Client: My target is a beta/gamma crystallin 'Greek key' domain-containing protein from leotiomyceta: MKISALAPIIALALAPSASAWRVYFYQLQNEEGPYITNSGPGGTGSRCHSVGSLNQKISSMRYYSDNAEGTTRCCIQLFDSPGCENFLGQSFCRNQFVNFDDIGMDNDVSSYKTICNPL

My starting nanobody, numbered sequentially along its chain, is: QVQLQESGGGLVQAGGSLRVSCAASGRSIRVYPMAWFRQAPGKEREFLAAMSVGDYTKYGDSVRGRFTISRDYAKNSVDLQLDGLRPEDTAVYYCAAGLTFTARGPEKDFDYWGQGTQVTVSS

In silico complex, binder last:
């Protein structure tokens, strides 16, 4: 947008990092401990992503679904094996927090991807 | 926001088949995990089947192998094919949509519900 000279609020709200989804994976319950984060645009969704050094060590997640304009919904799918193999039977399509012990998935997540559709 | 309406219930003899359908309006079914439940008189609502946004399916143990959930994107509907029906399958069948899919299928994961369609299986 062309209004960059205003009060500096900024633009931080910043442009086109254009995220339609964002995830945080935490090693401990309740959003504690080491974590990784990722985000992406909408479209049809993302490629498969590894959770890296937190493979099989993830105890909680914070997920953000819809893009800022409210025009795309992205659902995250979680997998027990690398390469998005062995779907864990969990998919999240809303902004939410999950302690994985509460749903029997503590330390199970190895990979993830998103599937996106227009709203 | 999404509205759900079930149809296709009725009376059928044991061993028979029915197809119940859940028509959605207001939003595309592509953006919802969808499920079917049933409730017989005096019983708690029972999970039957669910389908995630990515088309992964899960079935309740009592209906595995007999019921099949599917989506019809052209009609914006989610269907449940009921085969091998038994008198104990008599119930009101409900369609539901949510924003979380879990393999356990708890009723509380679903925010939007239809009015139900009666299926009656005679012996």
């Amino acid at each position: 947008m062309k209004i960059s000279a205003l009060a500096p609020i900024i633009a931080l709200a910043l442009a086109p990092s254009a995220s339609a989804w964002r995830v945080y994976f935490y090693q401990l319950q309740n959003e504690e401990g080491p974590y990784i984060t990722n985000s992406g645009p909408g479209g049809t969704g993302s490629r498969c992503h590894s959770v890296g050094s937190l493979n099989q060590k993830i105890s909680s997640m914070r997920y953000y679904s819809d893009n800022a304009e409210g025009t795309t919904r992205c659902c995250i799918q979680l997998f027990d094996s690398p390469g998005c193999e062995n779907f864990l039977g969990q998919s999240f399509c809303r902004n939410q927090f999950v302690n994985f012990d509460d749903i029997g998935m503590d330390n199970d997540v190895s990979s993830y991807k998103t599937i996106c559709n227009p709203l | 926001q999404v509205q759900l309406q079930e149809s296709g219930g009725g009376l059928v003899q044991a061993g028979g088949s029915l197809r119940v359908s859940c028509a959605a309006s207001g939003r595309s079914i592509r953006v919802y995990p969808m499920a079917w439940f049933r409730q017989a008189p005096g019983k708690e609502r029972e999970f039957l089947a669910a389908m995630s946004v990515g088309d992964y399916t899960k079935y309740g143990d009592s209906v595995r192998g007999r019921f099949t959930i599917s989506r019809d994107y052209a009609k914006n509907s989610v269907d449940l094919q009921l085969d091998g029906l038994r008198p104990e399958d008599t119930a009101v069948y409900y369609c539901a949509a949510g924003l979380t899919f879990t393999a356990r299928g708890p009723e509380k994961d679903f925010d939007y519900w239809g009015q139900g369609t009666q299926v009656t299986v005679s012996s």

Consultant: Every structure and outcome here comes from comparing computer predictions of the interface, not from measurement.

Client: Binder Leu99, in CDR3, rests against target Arg73, Cys93 and Arg94, with a backbone hydrogen bond to Cys93. Would ordering L99F give me a better binder?

Consultant: Yes, a far better predicted binder, so L99F is carried forward. Phe99 keeps those contacts, while binder Arg27 gains contact with target Leu119 and binder Val31 loses target Asn117. The flat ring probably fits the arginine side chains better.

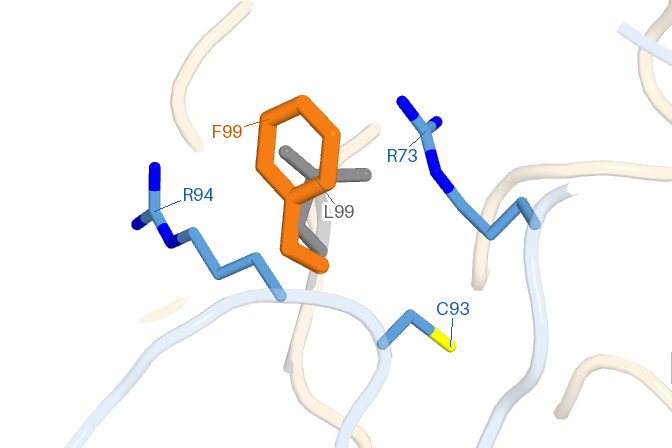
L99F beside target Arg73, Cys93 and Arg94, with the old side chain gray, the new one orange and target residues blue. Throughout, dashed lines are the polar contacts of just the one model drawn; a bond that most other predictions lack is treated as absent in the text.

Client: Binder Thr102, in CDR3, touches target Gln90. What's the binding outcome of T102H?

Consultant: A large predicted reduction from the best design so far. His102 still touches Gln90, so the contacts don't explain it, though the ring may be too bulky.

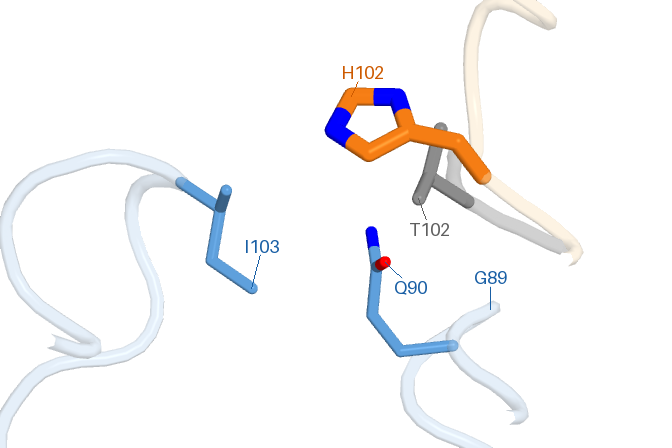
T102H near target Gly89 and Gln90.

Client: Binder Ala103 makes a backbone hydrogen bond with target Gly89. Say we engineer in A103L. Gain, loss, or no real change?

Consultant: No real change is predicted, so Ala103 stays. Leu103 keeps the bond and adds contact with Gly89, suggesting that the backbone matters more here than side-chain size.

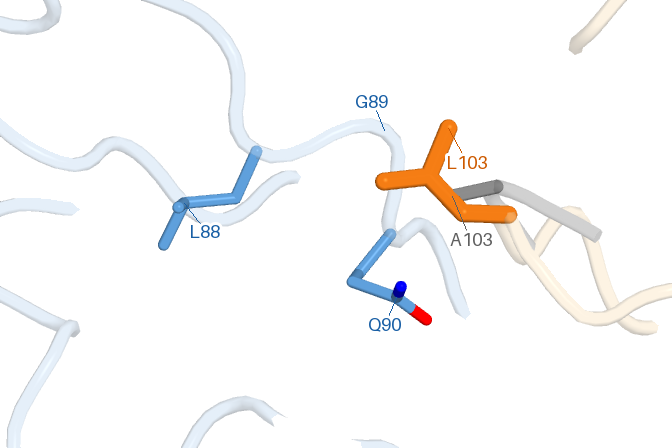
A103L near target Leu88, Gly89 and Gln90.

Client: Binder Phe99 lies against target Arg73, Cys93 and Arg94. Could F99E cost some grip?

Consultant: Yes, the predicted grip loosens greatly, and the variant cannot be placed reliably. Glutamate complements arginine in charge, but apparently cannot replace a nonpolar surface here.

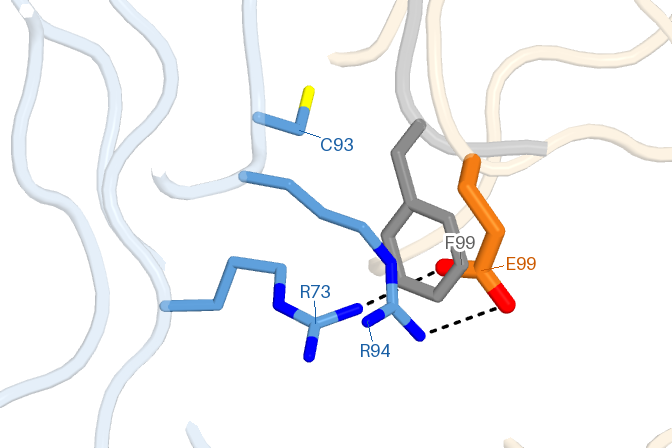
F99E with target Arg73, Cys93 and Arg94.

Client: Back at binder Ala103, whose backbone bonds to target Gly89, would A103P give me a better binder?

Consultant: No, a worse one by prediction. Pro103 touches target Gly89 and Gln90, but the hydrogen bond disappears, probably because proline has no backbone NH to donate.

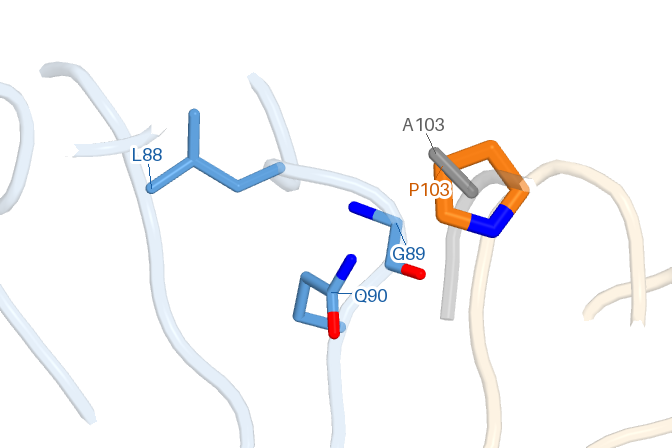
A103P near target Leu88, Gly89 and Gln90.

Client: Binder Tyr56, in CDR2, leans on target Phe79 and Phe87. What's the outcome of Y56V?

Consultant: A large reduction in predicted binding, with no dependable model of the complex. Valine is probably too short to stand in for a ring against those phenylalanines.

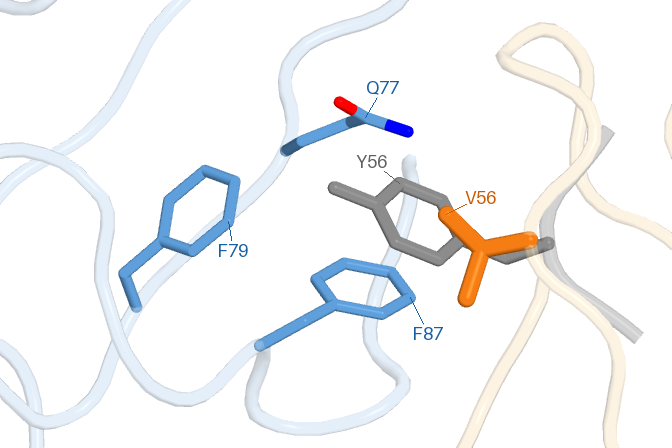
Y56V with target Gln77, Phe79 and Phe87.

Client: Say we put Y56I at that same contact with target Phe79 and Phe87. Gain, loss, or no real change?

Consultant: A large predicted loss. Ile56 reaches Phe87 but not Phe79, suggesting that hydrophobicity without the ring's shape is insufficient.

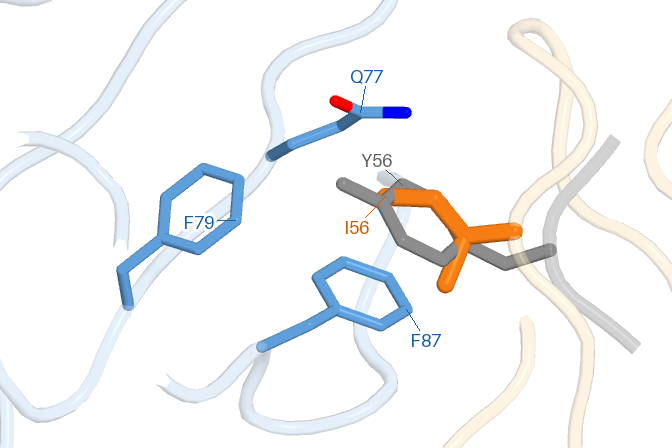
Y56I with target Gln77, Phe79 and Phe87.

Client: Could F99S, replacing the binder's ring against target Arg73, Cys93 and Arg94, cost some grip?

Consultant: Yes, the computed grip loosens sharply, and the binder's placement becomes uncertain. Small, polar serine would likely leave the ring's space unfilled.

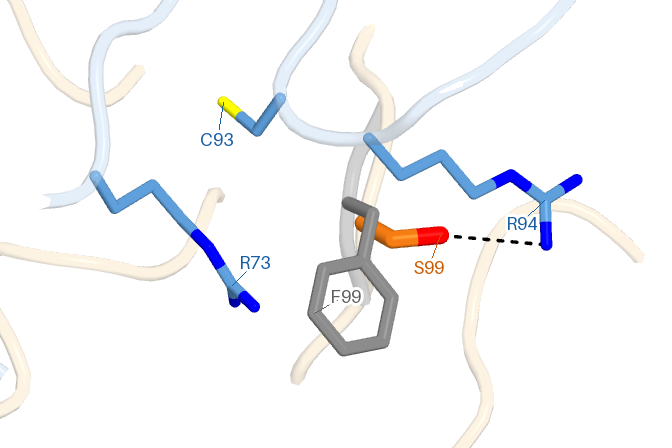
F99S with target Arg73, Cys93 and Arg94.

Client: Binder Pro33, in CDR1, sits against target Cys93. Would ordering P33D give me a better binder?

Consultant: No, a far worse predicted binder, with no trustworthy bound arrangement. Aspartate may put charge into a nonpolar contact while removing proline's restraint on the loop.

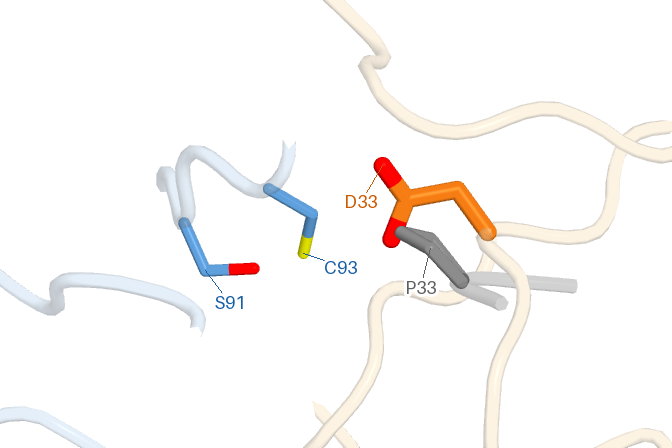
P33D near target Ser91 and Cys93.

Client: What's the outcome of F99W, where binder Phe99 meets target Arg73, Cys93 and Arg94?

Consultant: A large reduction in predicted binding, leaving no reliable contacts to read. Tryptophan is aromatic too, so its larger ring system presumably doesn't fit.

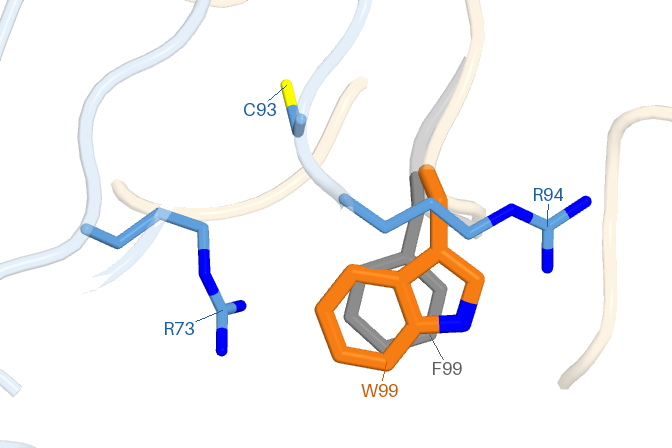
F99W with target Arg73, Cys93 and Arg94.

Client: Say we engineer F99I against those same target residues. Gain, loss, or no real change?

Consultant: A large predicted loss, and the docking is again uncertain. Since the equally sized leucine is accommodated, isoleucine's branch near the backbone may be the problem.

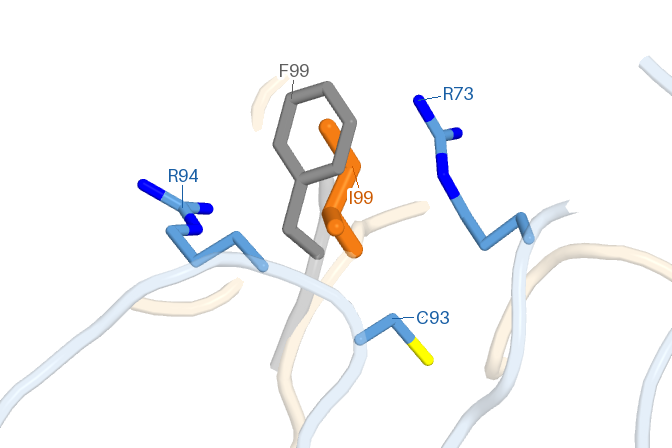
F99I with target Arg73, Cys93 and Arg94.

Client: Could Y56M cost some grip where binder Tyr56 meets target Phe79 and Phe87?

Consultant: Yes, the modelled grip loosens greatly. Met56 retains only Phe87, the binder shifts, and its Arg27 loses target Leu119. A flexible chain seems a poor substitute for tyrosine's broad, rigid face.

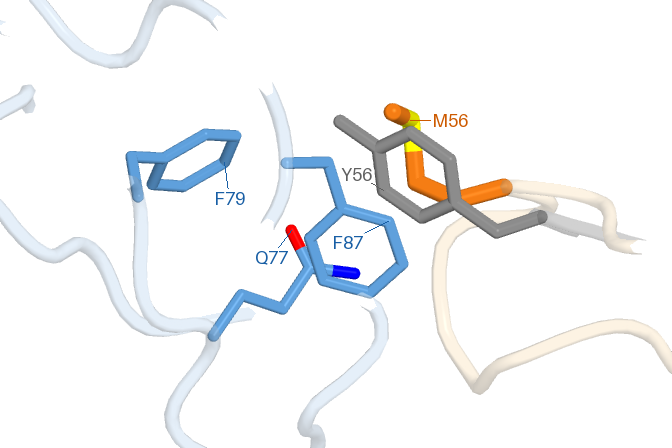
Y56M with target Gln77, Phe79 and Phe87.

Client: Binder Tyr32, in CDR1, only grazes target Arg73. Would Y32E give me a better binder?

Consultant: No, a far worse one by prediction. Glu32 forms salt bridges with target Arg73 and Arg94 and touches Cys93, but the binder shifts. Its Ser52 gains a hydrogen bond to target Ser91, while its Arg27 comes near the like-charged Arg73. Binder Phe99 picks up target Gln90 but loses Arg73 and Cys93, including the backbone bond. The new attractions probably cannot repay that disruption.

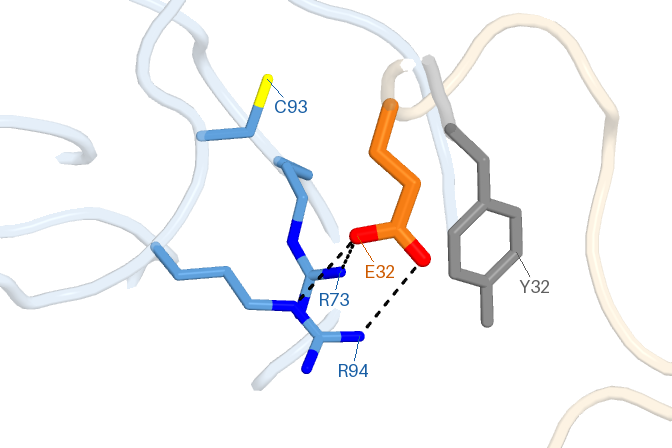
Y32E with target Arg73, Cys93 and Arg94.

Client: Binder Val53, in CDR2, touches target Cys75 and Cys93, with a backbone hydrogen bond to Gln77. What's the outcome of V53Y?

Consultant: A large reduction in predicted binding, without a credible docked structure. Tyrosine probably overfills a space that suits valine.

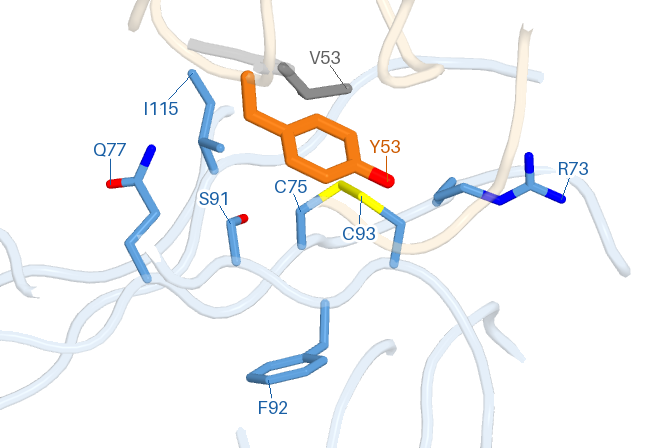
V53Y laid onto the earlier design's pose, near target Cys75, Gln77 and Cys93.

Client: Binder Arg27, in CDR1, contacts target Leu119. Say we engineer in R27I. Gain, loss, or no real change?

Consultant: A large predicted loss, with the binder's position unresolved. That contact alone hardly explains so much, though isoleucine may alter the loop's shape.

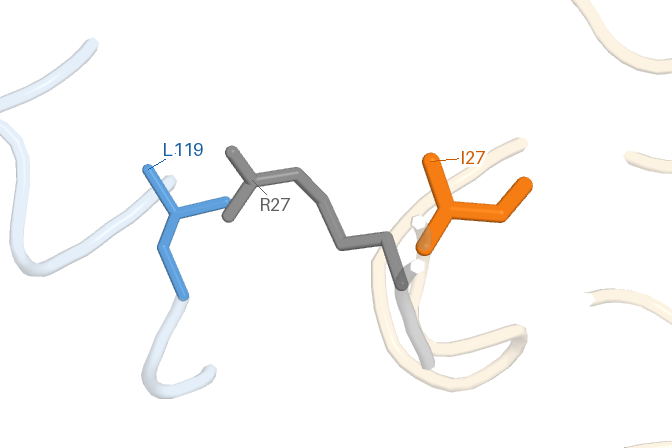
R27I laid onto the earlier design's pose, near target Leu119.

Client: Binder Thr100 touches target Phe92 and hydrogen-bonds to Gln96. Could T100Y cost some grip?

Consultant: Yes, the predicted grip loosens sharply. Tyr100 keeps Phe92 but loses the bond, and binder Phe99 no longer nestles against target Cys93. The long side chain likely misplaces the hydroxyl and disturbs its neighbor.

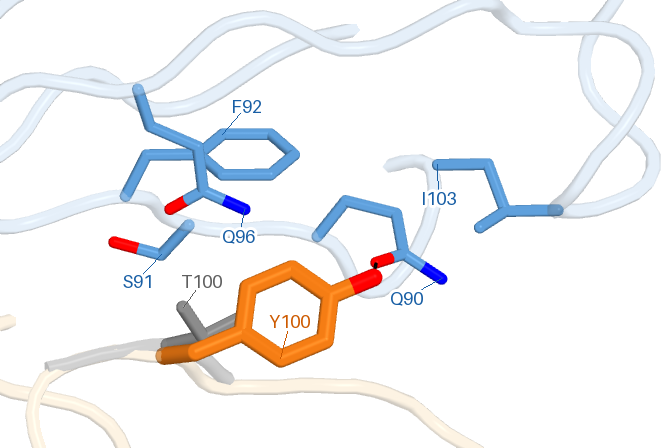
T100Y near target Phe92 and Gln96.

Client: Would T102S, where binder Thr102 touches target Gln90, give me a better binder?

Consultant: Yes, a better predicted binder, so T102S joins L99F in the best design so far. Ser102 only brushes target Gly89 and Gln90, so added contact doesn't explain it. A smaller side chain may let the loop settle, consistent with histidine's poor showing.

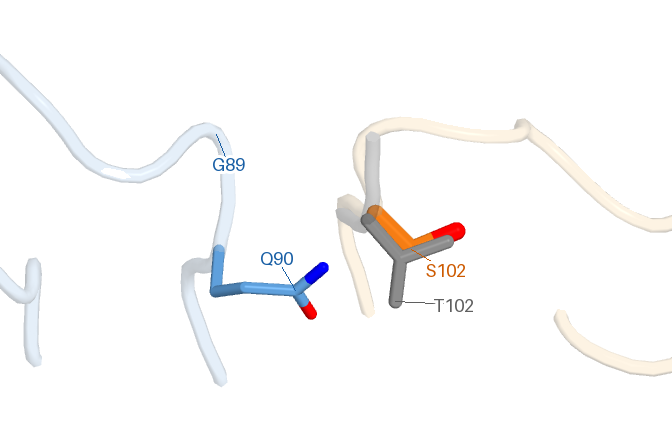
T102S near target Gly89 and Gln90.

Client: With Ser102 in place, binder Phe99 still meets target Arg73, Cys93 and Arg94. What's the outcome of F99E now?

Consultant: A large reduction in predicted binding, again with no reliable placement. The need for a fitted nonpolar side chain appears to persist.

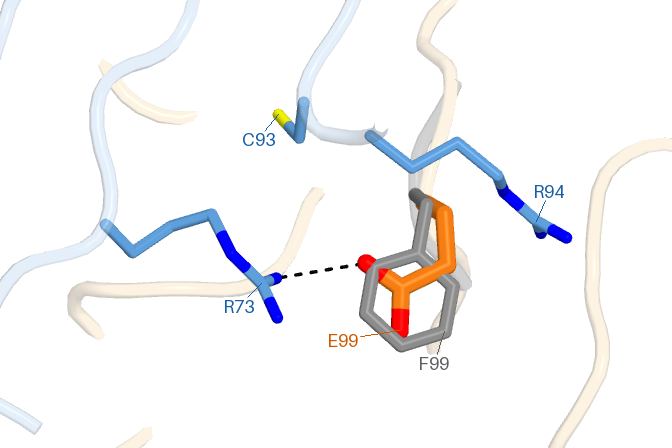
F99E in the Ser102 design, with target Arg73, Cys93 and Arg94.

Client: Which design comes out best overall?

Consultant: L99F+T102S, which has a confidently modelled interface and is predicted to bind far better than the start: QVQLQESGGGLVQAGGSLRVSCAASGRSIRVYPMAWFRQAPGKEREFLAAMSVGDYTKYGDSVRGRFTISRDYAKNSVDLQLDGLRPEDTAVYYCAAGFTFSARGPEKDFDYWGQGTQVTVSS

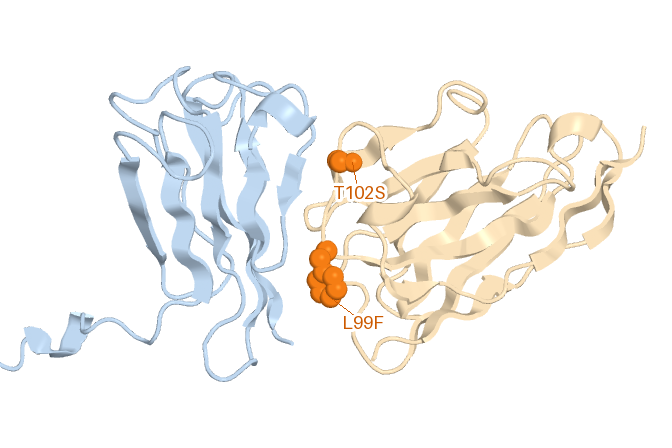
The final complex, with the target pale blue, the binder pale orange and the L99F+T102S side chains as orange spheres.

Client: So what does this target want from a binder?

Consultant: The predictions favor a CDR3 whose backbone at positions 99, 101 and 103 hydrogen-bonds to target Cys93, Ser91 and Gly89. On the binder, they prefer phenylalanine at 99 against the target's arginines, threonine at 100 for target Gln96, and a small serine at 102. Position 103 accepts alanine or leucine. Binder Phe101 against target Phe87 and the salt bridge from binder Asp111 to target Arg94 also belong to the interface, though no variant tests them.

In the binder's other loops, the predictions favor aromatic Tyr56 near target Phe87, compact nonpolar Val53 and Pro33 at the target's cysteines, and keeping Arg27. They disfavor proline at 103, larger rings at 99, rings at 53, 100 or 102, and acidic residues at 32, 33 or 99. Even beside the target's arginines, preserving shape and backbone pairing appears to matter more than adding opposite charge.